User: The target is a GNAT family protein from Marispirochaeta aestuarii.

Target sequence: MIILEKFDQENIPQLLSWLEKSDAKFLLQFAGPRYKFPLNEEQLMESLKSKDYMLLKAIDTETRRIIGHCQFMRIDTKQSKASIGRILIDPEIRGNGFGLQLINEMKIYAKEELELSKIDLRVFDFNTSAFRCYLKAGFIETSVHENHIPEFNETWKSITMECDL

Starting minibinder: MAFDFAYYALRLARILKRIARDLIELFKEREESGMSEEEFLRRYRELREKSIKSLRDFFKEAGKAYLEALREARRERQ

Here is the predicted structure of the unmutated complex.
């Protein structure tokens, strides 16, 4: 099974290694508004220091290996809600069903550790595998947004989804 | 498949660490801020009730998962 633990500075090299193997379109999705290309240790250290973020590593309890990364963002303890994003599985093991397991573990972490009642996310419409994975995890679509992407001179649609806990 | 004891042990440890952290923060806040006895007791009761619920919910889930693993193991031997 997958357990989530706090990501720290010593985990940065592995995350950067996974991102280095990723294509430009994925990197733009991962970076979002917070990070700038090229991603580096300084930017990740800034997130680790921010109260708005919680960075987590995903560990396979059978192998004891770090197999993924994820983040909570815009944590609002008064309204008991947060956003999730920057969800990444080790490129060498993608397609083995770990994506759904990681999302379900984020739901457990949100409820048990952060005491949240709701989480939301944004996913680009062309990422159909992630969208279907979120549906299987109990997320529902609530809105659609258009985003101009200067790097590609394109407009991308993002879908907001939410899940009650 | 076998019950994943490591997973549930790590989840339990995480819950207990959160409860301990919350309790330590409450006592520290009382000492540092001059919190009234009435307010301290109210917050302590709330924390206690929340903590008991978290542990109860966890053991209910873990117990259900353990029993399901036992039933699956018995079916595979038949």
């Amino acid at each position: 099974m997958i357990i989530l633990e706090k990501f720290d500075q010593e985990n940065i090299p592995q995350l950067l290694s996974w991102l280095e193997k990723s294509d430009a379109k994925f990197l733009l999705q991962f970076a979002g508004p917070r990070y700038k290309f090229p991603l580096n240790e300084e930017q990740l250290m800034e997130s680790l220091k921010s109260k708005d973020y919680m960075l987590l590593k995903a560990i396979d309890t059978e192998t004891r290996r770090i197999i993924g990364h994820c983040q909570f963002m815009r944590i609002d303890t008064k309204q008991s809600k947060a956003s999730i994003g920057r969800i990444l599985i080790d490129p060498e093991i993608r397609g083995n069903g770990f994506g759904l397991q990681l999302i379900n573990e984020m739901k457990i972490y949100a409820k048990e550790e952060l005491e949240l009642s709701k989480i939301d996310l944004r996913v680009f419409d062309f990422n159909t595998s992630a969208f279907r994975c979120y549906l299987k995890a109990g997320f529902i679509e609530t809105s659609v947004h258009e985003n101009h992407i200067p790097e590609f001179n394109e407009t991308w649609k993002s879908i907001t989804m939410e899940c009650d806990l | 498949m076998a019950f994943d004891f490591a997973y549930y042990a790590l989840r339990l440890a995480r819950i207990l660490k959160r409860i301990a952290r919350d309790l330590i923060e409450l006592f520290k806040e009382r000492e540092e801020s001059g919190m009234s006895e009435e307010e301290f007791l109210r917050r302590y009761r709330e924390l206690r009730e929340k903590s008991i619920k978290s542990l109860r919910d966890f053991f209910k889930e873990a117990g259900k998962a353990y029993l399901e693993a036992l039933r699956e193991a018995r079916r595979e031997r038949q």

Advisor: All structures and binding effects discussed here are computed, not measured.

User: What does Y8R+R21I do to the binder?

Advisor: Predicted affinity decreases sharply. On the binder's first helix, Y8 only grazes target M1, while R21 forms a salt bridge with target E113. Neither replacement keeps a steady contact, and binder R18 stops packing against target E115. The lost charge pair is a plausible cause, though the edits aren't tested separately.

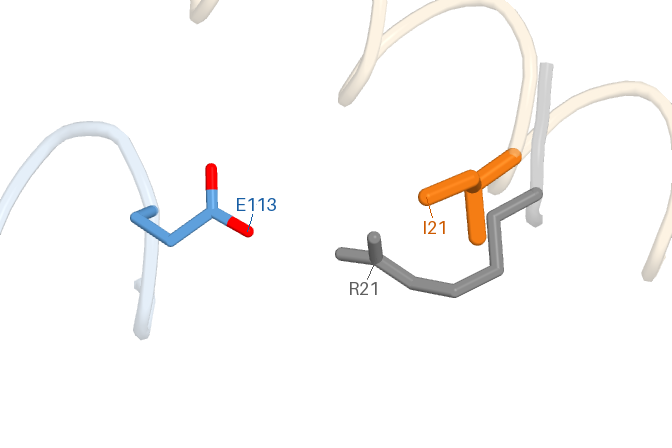
R21I near target E113, with the old side chain gray, the new one orange and target residues blue. Here and below, any dashes link polar atoms that lie close in one sampled model; the text follows the consensus of the predictions, so the two can differ.

User: How about A6T+R43Q?

Advisor: This pair is computed to be favorable and becomes the running best. A6, on the first helix, hardly reaches target T61, whereas the larger threonine packs against it. That may explain the gain, but an indirect effect from second-helix position 43, which has no steady contact either way, remains possible.

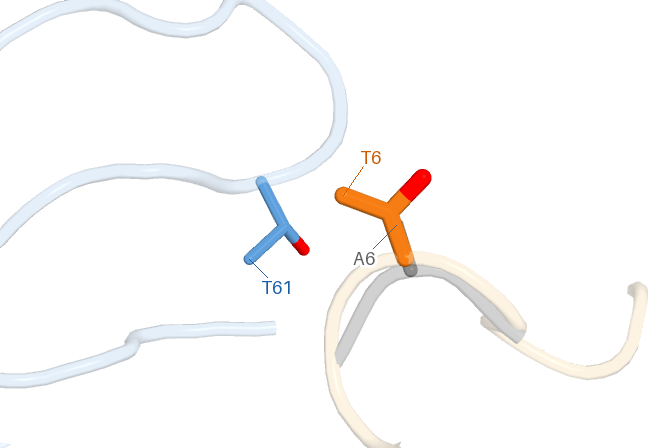
A6T beside target T61.

User: With those carried forward, what about Y8F+I15M?

Advisor: Predicted affinity decreases. F8 loses the faint touch on target M1, and M15 packs against target E112 much as isoleucine does. Target E113 swaps its salt-bridge partner from binder R21 to R14. These shifts don't clearly explain the decline.

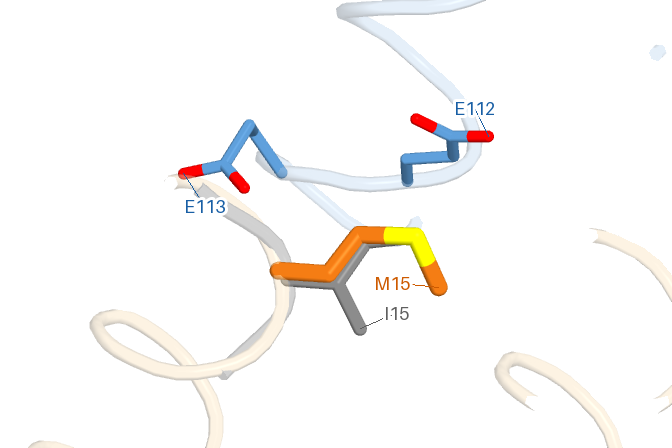
I15M with target E112 and E113.

User: And R11M+R21Y?

Advisor: The round is computed to be strongly unfavorable, with no reliable binding pose. In the running best, first-helix R11 lies against target I3 and I108 and pairs with E112, while R21 pairs with E113. Both replacements are neutral, so the binder probably suffers from losing two positive charges opposite an acidic patch.

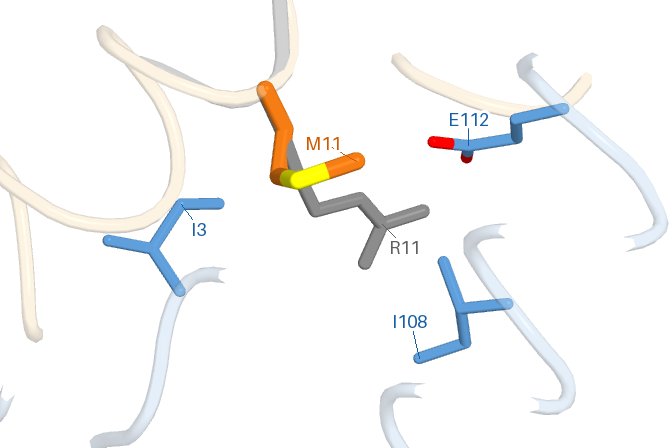
R11M overlaid on the earlier pose, with target I3, I108 and E112.

User: What happens with Y7L+R18V+F58P?

Advisor: Predicted affinity decreases steeply, and the binder's placement becomes uncertain. Y7 normally packs against target M1, I2, I3, T61 and E105, also hydrogen-bonding to E105. R18 bonds to the target's E112 backbone and forms a salt bridge with E115. Leucine and valine side chains cannot make those polar links. F58 only brushes target E112, but proline could disrupt the binder's second helix.

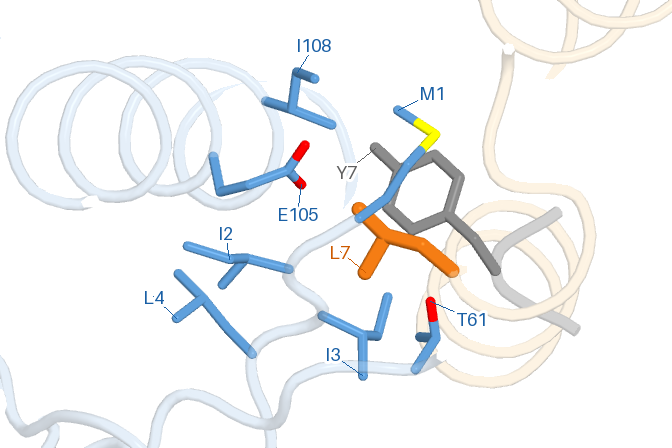
Y7L overlaid on the earlier pose, near target M1, I2, I3, T61 and E105.

User: What about R11Q+R14N+F58Y?

Advisor: These edits are computed to be very unfavorable, leaving no trustworthy pose. R14, on the first helix, ordinarily hydrogen-bonds to the target's L4 backbone, packs against Y109 and joins R11 in pairing with E112. The shorter, neutral amides likely lack the necessary reach and charge. The contribution of F58Y is unclear.

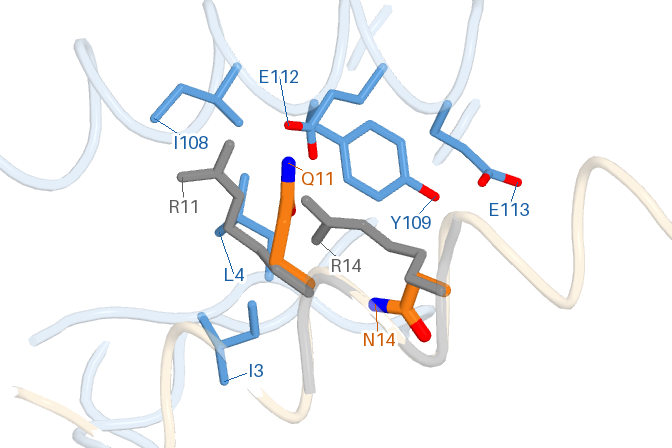
R11Q+R14N overlaid on the earlier pose, with target L4, I108, Y109 and E112.

User: How does I15Y+R18E fare?

Advisor: There is a large decrease in predicted affinity, and no dependable pose emerges. R18E puts a negative charge where arginine meets target E112, E113 and E115, so repulsion is likely. Tyrosine may also crowd the spot where I15 rests against target E112.

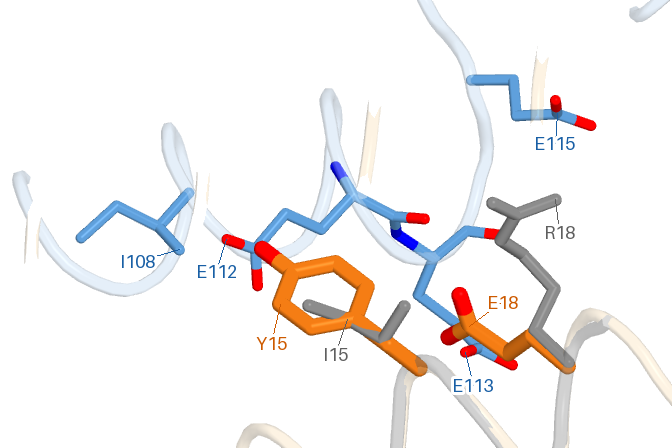
I15Y+R18E overlaid on the earlier pose, with target E112, E113 and E115.

User: And Y7K+D22S+K50R?

Advisor: Predicted affinity decreases greatly. K7 forms a salt bridge with target E105 but loses the ring's packing against I2, I3 and T61. Binder D4 also loses its hydrogen bond to target M1, and binder T6 leaves T61. S22 removes a negative charge near target E115, and second-helix R50 keeps lysine's salt bridge to that residue. The lost packing seems the likeliest problem.

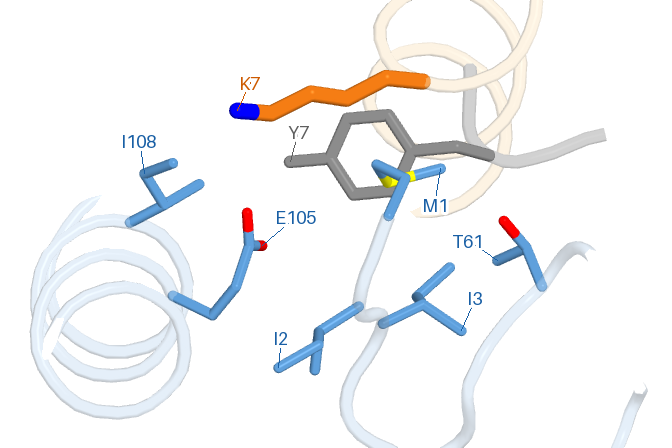
Y7K among target M1, I2, I3, T61 and E105.

User: What does D4T+T6S do?

Advisor: It is computed to be unfavorable. D4, in the binder's opening loop, hydrogen-bonds to target T61 and the M1 backbone, whereas threonine just skims M1. The smaller S6 gives up the packing on T61. Together, these losses apparently outweigh removing D4's charge from near target E62.

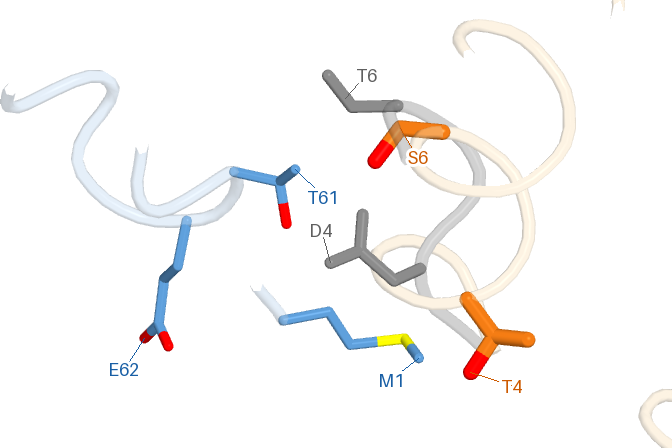
D4T+T6S near target M1, T61 and E62.

User: What about D4N+R21M?

Advisor: Predicted affinity decreases. N4 still packs against target M1 and bonds to T61, but loses the M1 backbone bond. M21 cannot form the salt bridge with target E113, and binder R18 stops packing against E115. Either edit could be responsible.

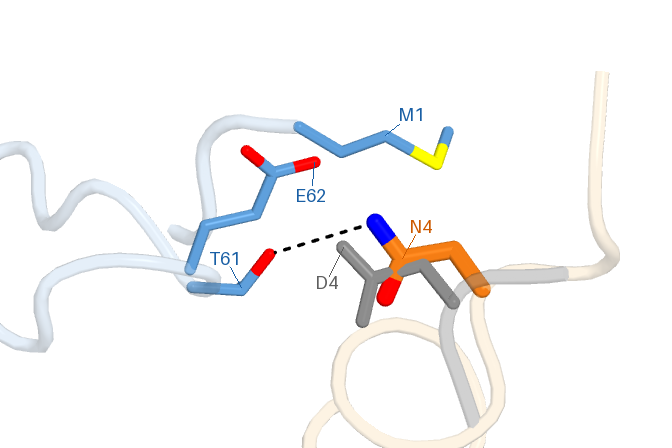
D4N with target M1, T61 and E62.

User: How about D4L+Y7D+R14I?

Advisor: The combination is computed to be highly unfavorable, and the binder has no credible placement. Leucine and isoleucine cannot supply the side-chain hydrogen bonds of D4 and R14. Y7D trades a broad ring for a small acid near target E105, probably sacrificing packing while adding repulsion.

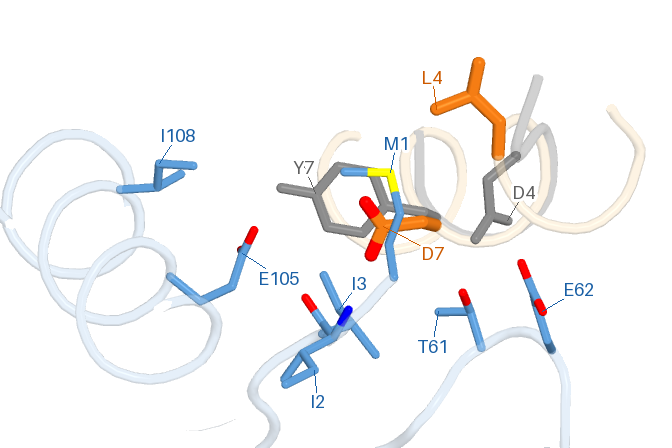
D4L+Y7D overlaid on the earlier pose, near target M1, I3, T61 and E105.

User: And D4S+Y8L+R14A?

Advisor: Predicted affinity decreases substantially, with no convincing pose. Alanine cannot replace R14's links to target L4, Y109 and E112, and serine may be too short for D4's bonds. Those losses seem more important than Y8's slight contact with target M1.

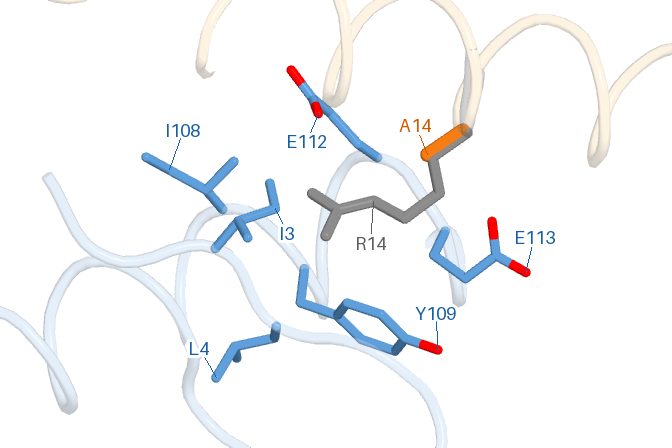
R14A overlaid on the earlier pose, with target L4, Y109 and E112.

User: What happens with D22Q+F27L+K50R?

Advisor: Predicted affinity increases, making this the running best. On the first helix, D22 holds a negative charge near target E115, while neutral Q22 hydrogen-bonds to it. R50 retains the E115 salt bridge, and position 27 makes no steady target contact. Replacing repulsion with a hydrogen bond is a plausible explanation, although no edit is isolated.

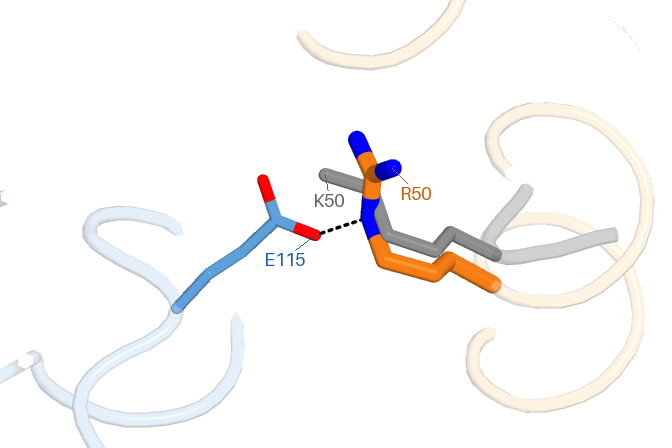
K50R beside target E115.

User: Building on that, what about A9G+M35L?

Advisor: Predicted affinity is essentially unchanged, so the running best stays. Neither position 9, on the first helix, nor position 35, in a binder loop, steadily contacts the target before or after.

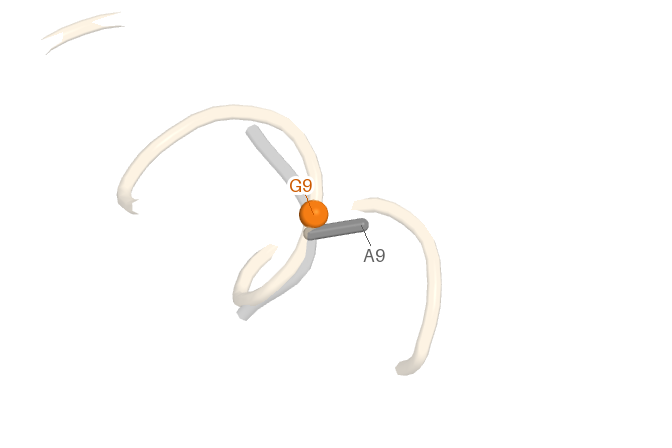
A9G, with no target residue close enough to show.

User: How does Y8F+L10F+R18K fare?

Advisor: The set is computed to be unfavorable. F10, on the first helix, packs against target I3 as leucine does. K18 keeps the target's E112 backbone bond and E115 salt bridge but loses packing against E115, and F8 no longer touches target M1. These small losses may add up, though they don't single out a cause.

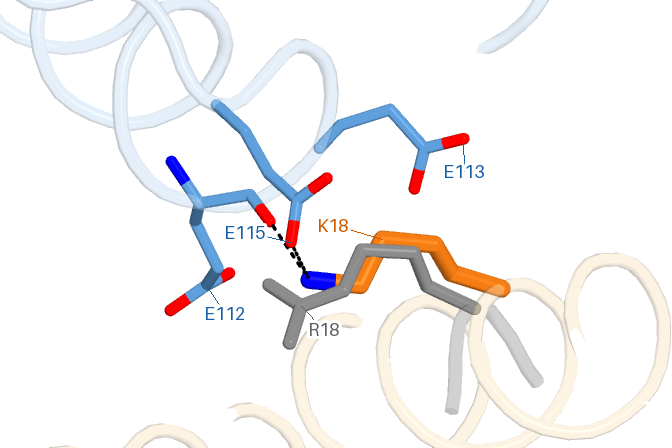
R18K with target E112, E113 and E115.

User: And E61A+R77G?

Advisor: The pair is computed to be about neutral and isn't kept. Both positions lie on the binder's second helix. A61 removes a negative charge near target E112 without adding a contact, and position 77 has no steady contact either way.

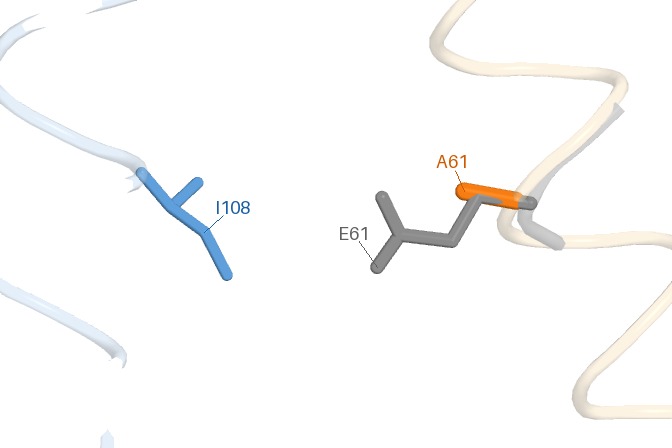
E61A near target I108.

User: Which design is best overall, and what does this target want?

Advisor: The best carries A6T+D22Q+F27L+R43Q+K50R, with a confidently modelled interface and a large increase in predicted affinity over the start.

Its sequence: MAFDFTYYALRLARILKRIARQLIELLKEREESGMSEEEFLRQYRELRERSIKSLRDFFKEAGKAYLEALREARRERQ

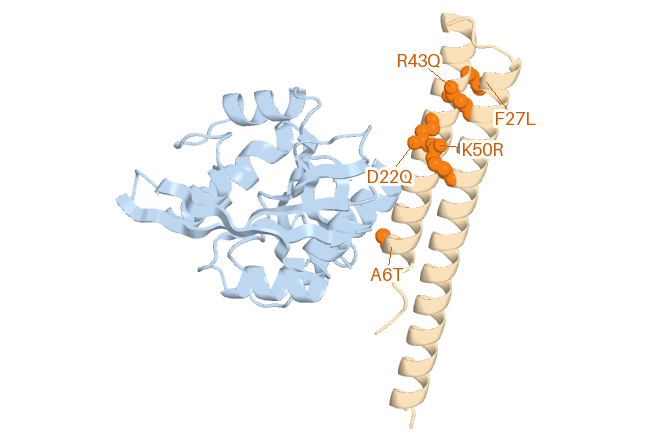
The final complex, with the target pale blue, the binder pale orange and side chains that differ from the start as orange spheres.

The predictions favor a first helix that serves two patches, though grouped edits leave each residue's share uncertain. Around target M1, I2, I3, T61 and E105, they favor binder D4 for hydrogen bonds, T6 and L10 for packing, and the Y7 ring for both.

Facing target E112, E113 and E115, they favor long, positive side chains: binder R11, R14, R18 and R21, supported by R50 from the second helix. Binder I15 adds packing, and neutral Q22 offers a hydrogen bond.

The predictions argue against removing those arginines, placing an acid at binder position 18, replacing the Y7 ring or giving up D4's hydrogen bonds. Removing a like charge isn't always enough, as the round with E61A suggests.